Engineer: The target is an aspartate racemase from Alteromonadales, possibly just one domain of it, and the design is an 80-residue minibinder.

Target: MRTRNTINFIIDKYKAAGATSIIPCNSVRFVSDFIGELPERWESYDRDKLIKAVREICELGVTKGKLKRKREKNSKGYIYLIIS

Starting design: SDDDDFDDDDLFFLALVFLALFAYRKAAAGNSPSEKYNILSSIESEVMSLFAENGVENPELYELISDIFQAMFRKLRESA

Here is the predicted structure of the unmutated complex.
Amino acid sequence: MRTRNTINFIIDKYKAAGATSIIPCNSVRFVSDFIGELPERWESYDRDKLIKAVREICELGVTKGKLKRKREKNSKGYIYLIIS
Amino acid sequence: SDDDDFDDDDLFFLALVFLALFAYRKAAAGNSPSEKYNILSSIESEVMSLFAENGVENPELYELISDIFQAMFRKLRESA
């Protein structure tokens, strides 16, 4: 069961980094650049499932009043603005 | 769907780690290697605490997270 402490942790880290938003596909793409240096067990990594999971964390943040969903113009995804 | 044994909760926690590492990359930019190491080490400790607090039990997920942080530390060491 996911808890409030997970979204609070993420929000705190993004604020500490000076970020005002979370963009799910950027998060997965950025880290996936390092995956080629990991052991072979990463070869079955499913990027679309990870992006979906990142969106679920962000939607939890919207439900908890910590994020505000904003539709990206000319885009298929959302940007999540940090409220607090 | 995949060849791994991860369920939806495992993927949620893996996604949490990716979000934290993205934030790390933004926070670490322009910092010394020593400061980057401190930031990354702190994030690893906090992630492991969150996993324990949330009752994460899948040993393959813990092994995967360990591999990710080891790769991040190795990359930081190589760039120093």

How does it sit?

Analyst: All structures and outcomes here are computed, not measured. Binder helix 1 lays Phe12, Phe18, Leu19 and Phe22 against a largely hydrophobic target surface. Helix 2 covers target Phe9 and pairs with Lys13, while helix 3 forms salt bridges with target Glu37 and Arg41.

Engineer: What does F18H+K75R do? Binder Phe18 rests on target Val31, Ile35, Trp42 and Leu50, and Lys75 meets target Phe34 and Glu37.

Analyst: Predicted binding is much weaker. The pose shifts, with His18 hydrogen-bonding to target Ser27 and touching Val54. Arg75 keeps the lysine's partners, so the likelier cause is a polar ring replacing a hydrophobic anchor.

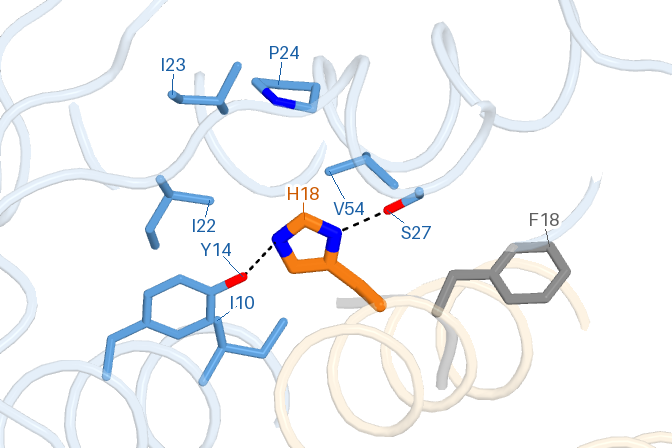
F18H near target Ser27 and Val54, with the old side chain gray, the new one orange and target residues blue. Only one of the repeated predictions is pictured each time, with dashes for its possible hydrogen bonds; a bond that most other predictions lack is treated as absent in the text.

Engineer: And L19F+R25V? Leu19 nestles among target Ile10, Tyr14, Val54 and Ile57; Arg25 leans on target Phe30.

Analyst: Predicted binding falls sharply, and the model cannot place the binder reliably. Phenylalanine may overfill the leucine's pocket, but no contacts are available to confirm that.

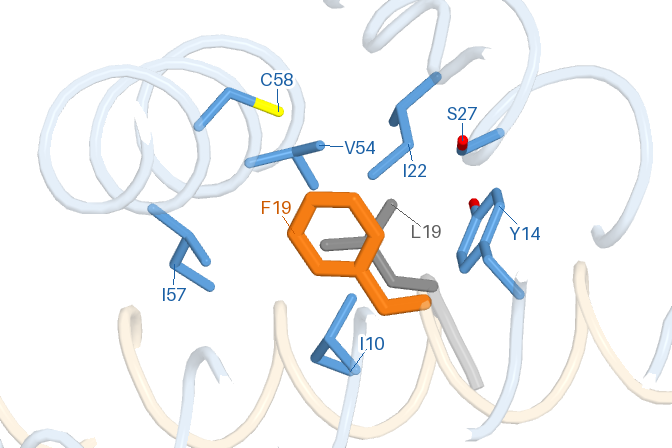
L19F among target Ile10, Tyr14, Val54 and Ile57.

Engineer: In F12A+R74K, Phe12 starts against target Thr6 and Ile57, while Arg74 only grazes target Glu37.

Analyst: Predicted binding is reduced. Ala12 scarcely reaches Ile57, and Lys74 has no lasting partner. Losing the ring probably leaves hydrophobic surface uncovered.

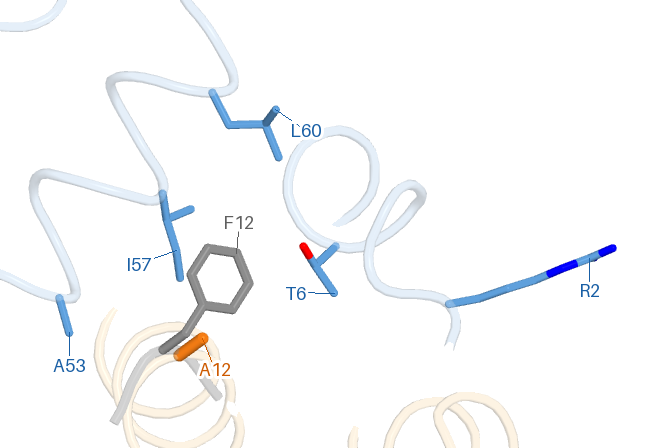
F12A beside target Thr6 and Ile57.

Engineer: What about D2N+L19G+A71E? Asp2 makes no stable contact, Leu19 fills its pocket, and Ala71 touches target Leu38.

Analyst: This mutant has far weaker predicted binding and no trustworthy pose. Glycine could empty the pocket and loosen the helix, while glutamate may put charge beside a leucine.

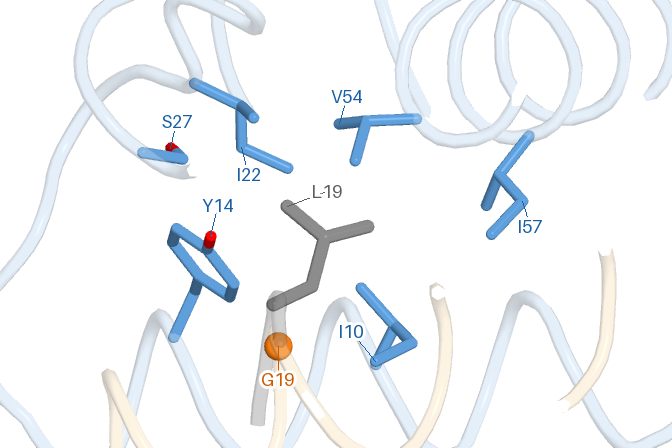
L19G with target Ile10, Tyr14, Val54 and Ile57.

Engineer: Take A15G+V47I. Ala15 sits on target Ala53 and Val54, and Val47 on target Phe9.

Analyst: Predicted binding is essentially unchanged, so the parent stays. Gly15 only brushes the target, and Ile47 still meets Phe9. The alanine's methyl may matter little, or the substitutions may offset each other.

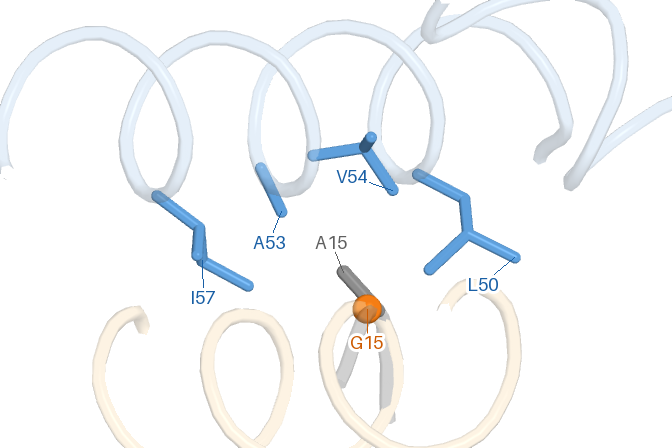
A15G facing target Ala53 and Val54.

Engineer: How about F22M+I43R+V47P? Phe22 contacts target Tyr14, Asn26, Ser27 and Phe30, Ile43 skims target Lys13, and Val47 meets Phe9.

Analyst: Predicted binding is weaker. Met22 keeps all but Asn26, Arg43 brings positive charge near Lys13, and Pro47 loses Phe9. Charge repulsion and a proline-strained helix are both plausible causes.

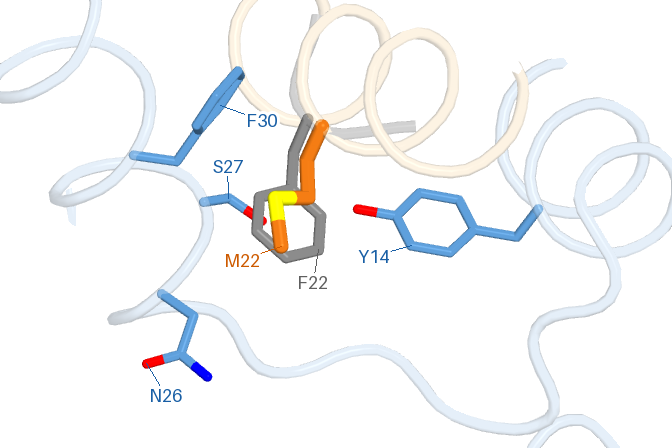
F22M near target Tyr14, Ser27 and Phe30.

Engineer: Consider F12Q+E46R+D67F. Phe12 covers target Thr6 and Ile57, Glu46 pairs with target Lys13, and Asp67 with target Arg41.

Analyst: There is a large drop in predicted binding. Gln12 makes only glancing contacts, Arg46 touches target Phe9, and Phe67 lies on target Leu38 and Pro39. Both salt bridges vanish, which the new packing apparently cannot repay.

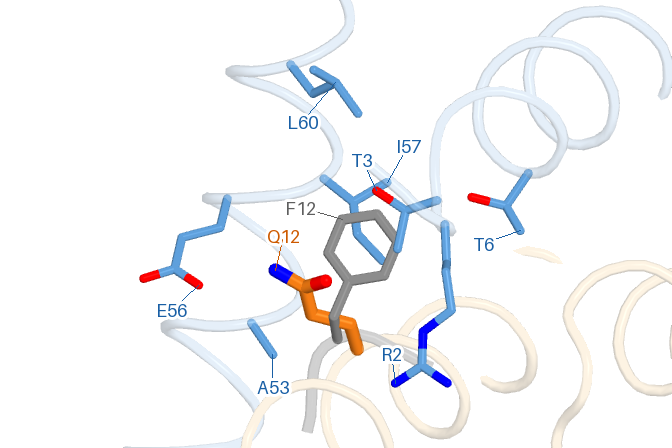
F12Q near target Thr3, Ala53, Glu56 and Ile57.

Engineer: And F18Q+A27D+L50S? Phe18 occupies its hydrophobic patch, Ala27 touches target Ala17, and binder Leu50 lies on target Asn5 and Phe9.

Analyst: Predicted binding is greatly reduced. Gln18 keeps most of its neighbours, Asp27 takes target Lys13 as binder Glu46 loses it, and Ser50 hydrogen-bonds to target Thr6. These polar contacts seem poor compensation for burying less hydrophobic surface.

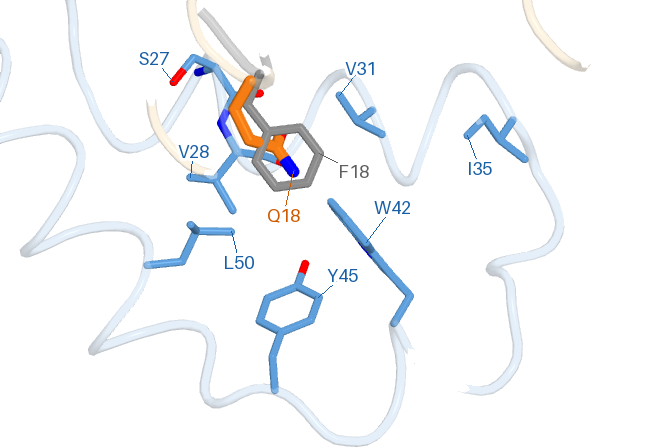
F18Q among target Val31, Trp42 and Leu50.

Engineer: F12Y+L50M+D67N alters Phe12 on target Thr6 and Ile57, Leu50 on target Asn5 and Phe9, and Asp67 on target Pro39 and Arg41.

Analyst: It gives weaker predicted binding. Tyr12 trades Thr6 for target Arg2, Met50 keeps only Phe9, and Asn67 loses the salt bridge. Binder hydrogen bonds to Asn5 also disappear, so several small losses may add up.

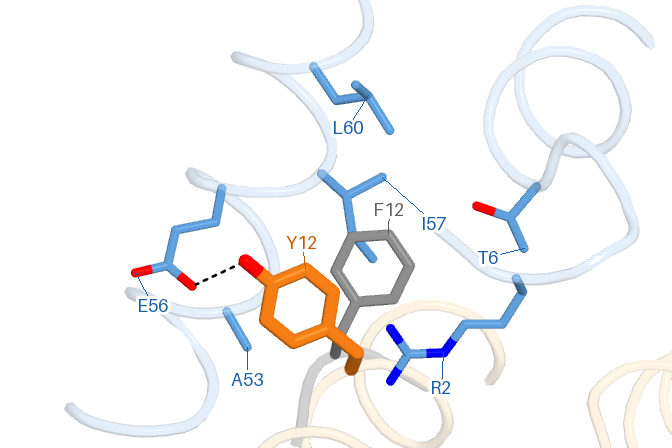
F12Y beside target Arg2, Thr6 and Ile57.

Engineer: What of L19M+K26P+L50R? Leu19 is in its pocket, Lys26 touches target Ala19, and Leu50 covers target Asn5 and Phe9.

Analyst: Predicted binding suffers heavily. Met19 still occupies the pocket, Pro26 loses contact, and Arg50 hydrogen-bonds to the Asn5 backbone. Proline within a helix and charge beside Phe9 are as suspect as the methionine.

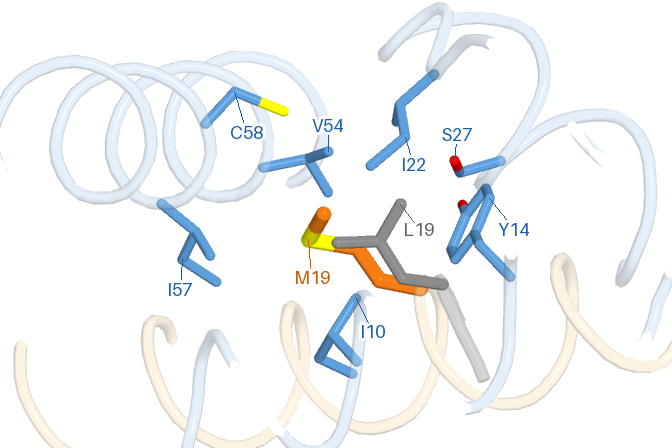
L19M among target Ile10, Ile22, Val54 and Ile57.

Engineer: In A20I+E46R, both original residues touch target Phe9, and Glu46 also pairs with target Lys13.

Analyst: Predicted binding is much reduced. Both replacements reach Phe9, but the salt bridge goes and binder Val47 loses Phe9. Arginine probably suits the nearby lysine poorly, and isoleucine may crowd the site.

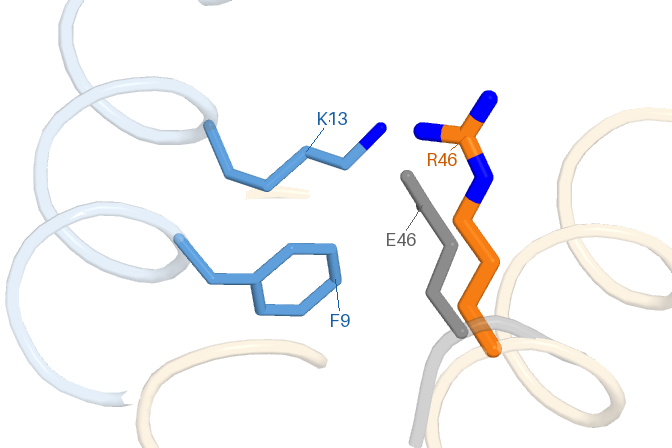
E46R beside target Phe9 and Lys13.

Engineer: How does F12I+L50H fare? Phe12 lies on target Thr6 and Ile57, and Leu50 on target Asn5 and Phe9.

Analyst: Far weaker binding is predicted. Ile12 keeps Ile57 but exchanges Thr6 for target Thr3 and Ala53, while His50 adds a hydrogen bond to Thr6. The contacts alone don't explain so large a loss.

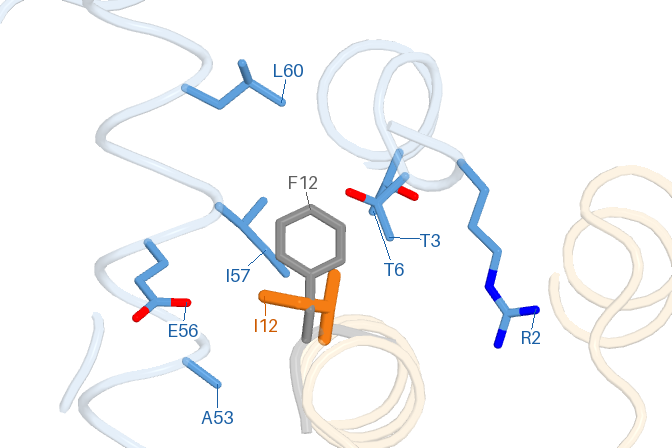
F12I near target Thr3, Ala53 and Ile57.

Engineer: Now V47I+E63Q+L64M. Val47 touches target Phe9, Glu63 pairs with target Arg41, and Leu64 rests on target Trp42.

Analyst: Predicted binding is improved, and this mutant becomes the parent. Each position keeps its partner, though Gln63 gives up the salt bridge. Binder Leu11 gains target Leu50 and Ala53. Flexible methionine may settle better on the tryptophan, but no substitution can be credited alone.

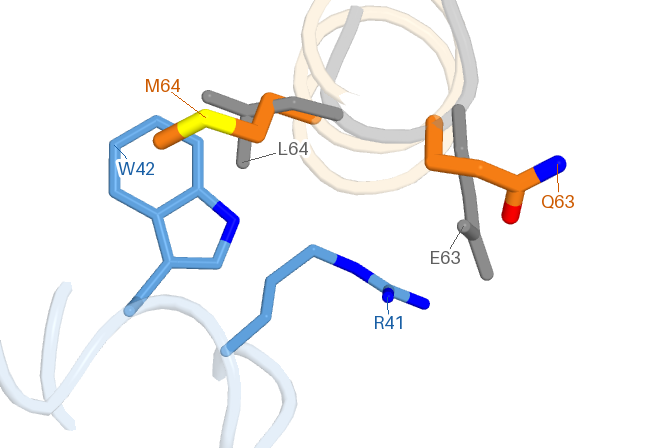
L64M and E63Q against target Arg41 and Trp42.

Engineer: From there, D2N+R25E+S45T? Only Arg25 has a steady partner, target Phe30.

Analyst: Predicted binding stays about the same, and the parent is retained. Glu25 still lies on Phe30, and the other two remain uninvolved. Charge at 25 seems to matter little.

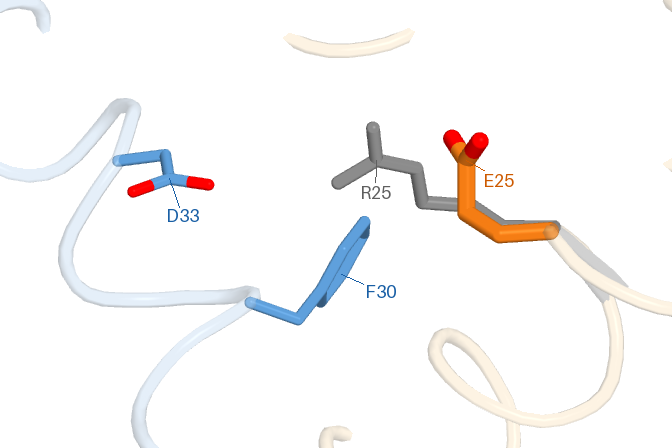
R25E near target Phe30 and Asp33.

Engineer: What about A15N+A71L? Ala15 sits on target Ala53 and Val54, and Ala71 lightly touches target Phe34 and Leu38.

Analyst: Predicted binding is stronger, making this the new parent. Asn15 hydrogen-bonds to the Ala53 backbone and touches target Ile57, while Leu71 reaches target Phe30 and Leu38. The pose shifts, bringing binder Phe6 onto target Lys49, Lys52 and Ala53. Both the hydrogen bond and the fuller packing could contribute.

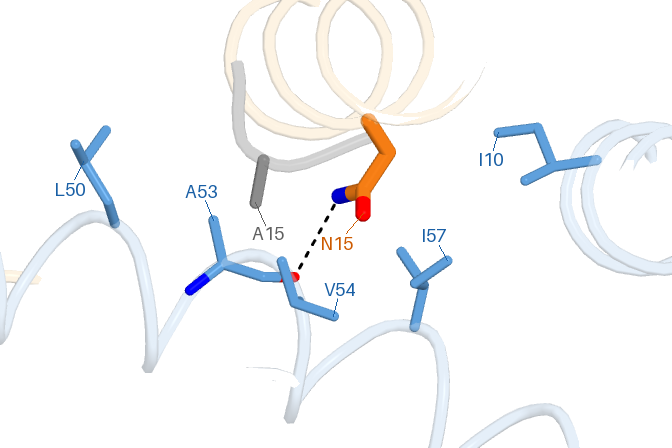
A15N beside target Ala53, Val54 and Ile57.

Engineer: Take F18H+I68L. Phe18 now contacts target Ser27, Val28, Val31, Leu50 and Val54, and Ile68 meets target Val31, Leu38 and Trp42.

Analyst: Predicted binding drops steeply. His18 hydrogen-bonds to target Tyr14 and the Ile23 backbone, and Leu68 keeps only Trp42. Both leave Val31, suggesting that lost hydrophobic packing outweighs the polar gains.

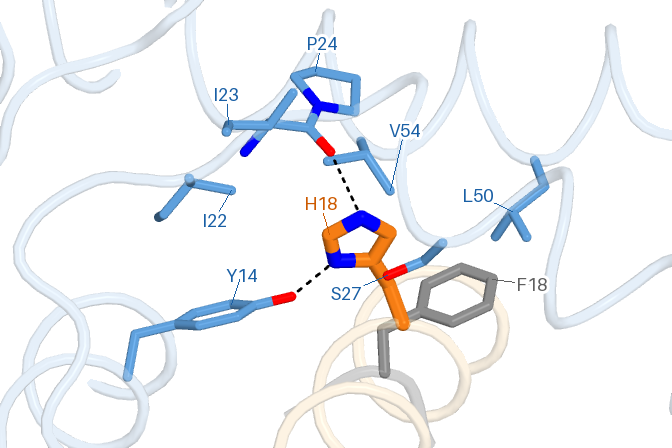
F18H near target Tyr14, Ile23, Pro24 and Ser27.

Engineer: And F18H+N54Q? Phe18 starts in that same pocket, and Asn54 has a backbone hydrogen bond with target Arg2.

Analyst: Again predicted binding is much weaker. Gln54 preserves that bond, while His18 bonds to target Tyr14 and Ser27 but leaves Val28 and Val31. Histidine at 18 has accompanied a large loss with each partner substitution, making it the likely cause.

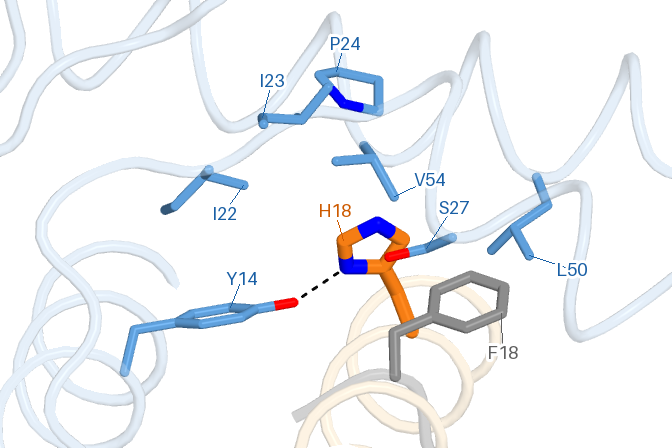
F18H with target Tyr14, Ser27, Leu50 and Val54.

Engineer: What does F12I+L50H do on this parent? Phe12 now covers target Thr6 and Ile10, and Leu50 touches target Phe9.

Analyst: Predicted binding is greatly reduced here too. Ile12 loses Ile10, and His50 again hydrogen-bonds to Thr6. A smaller side chain at 12 and a more polar one at 50 may fit poorly in either pose.

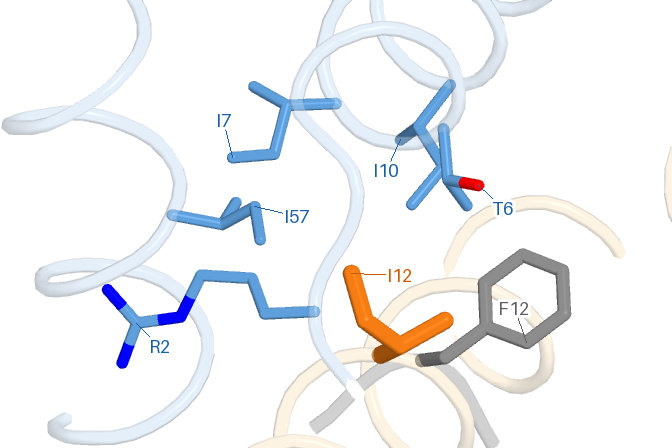
F12I beside target Thr6 and Ile10.

Engineer: And Y24F+E46D? Tyr24 has no consistent target contact, and Glu46 pairs with target Lys13.

Analyst: Predicted binding is far weaker. Yet Phe24 remains uninvolved, and Asp46 keeps the salt bridge while touching target Phe9, so the contacts offer no explanation. Aspartate's shorter reach or lower helix propensity might matter.

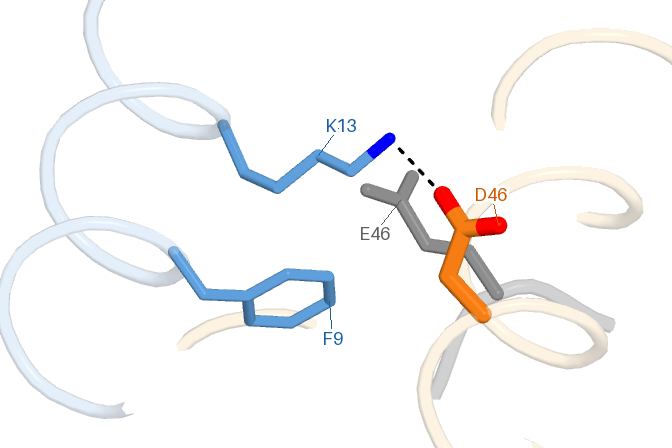
E46D near target Phe9 and Lys13, with the old binder laid onto the new pose.

Engineer: Which design comes out best overall?

Analyst: The one carrying A15N+V47I+E63Q+L64M+A71L. Its predicted binding is far stronger than the starting design's, and its interface is confidently modelled.

Final design: SDDDDFDDDDLFFLNLVFLALFAYRKAAAGNSPSEKYNILSSIESEIMSLFAENGVENPELYQMISDIFQLMFRKLRESA

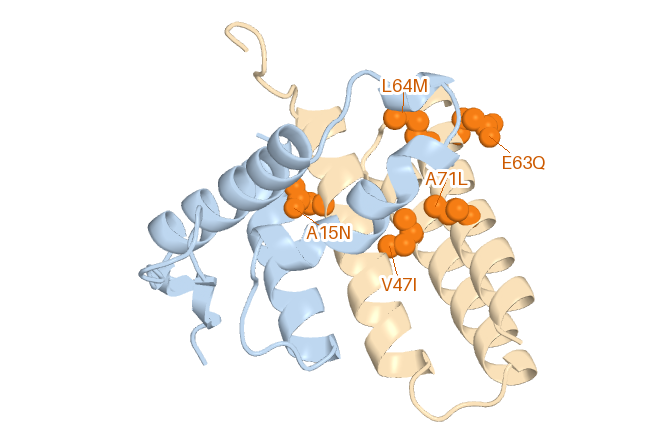
The final complex, with the target pale blue, the binder pale orange and side chains that differ from the start as orange spheres.

Engineer: So what does this target want from a binder?

Analyst: The predictions favor a hydrophobic helix 1 face: Phe12 on target Thr6 and Ile10, Phe18 among target Val28, Val31, Leu50 and Val54, and Leu19 and Phe22 against target Tyr14. Asn15 can offer a hydrogen bond to the target backbone. On helix 2, they favor Leu50 over target Phe9 and Glu46 opposite target Lys13. On helix 3, they favor hydrophobic Met64, Ile68 and Leu71 across target Phe30, Leu38 and Trp42, flanked by Asp67 pairing with target Arg41, and Arg74 and Lys75 with target Glu37.

They disfavor polar replacements at binder positions 18 and 50, even ones that add hydrogen bonds, along with replacing Phe12 or Leu19, placing positive charge near target Lys13, and putting proline in the helices. Every mutant combines substitutions, so these single-position preferences remain inferences.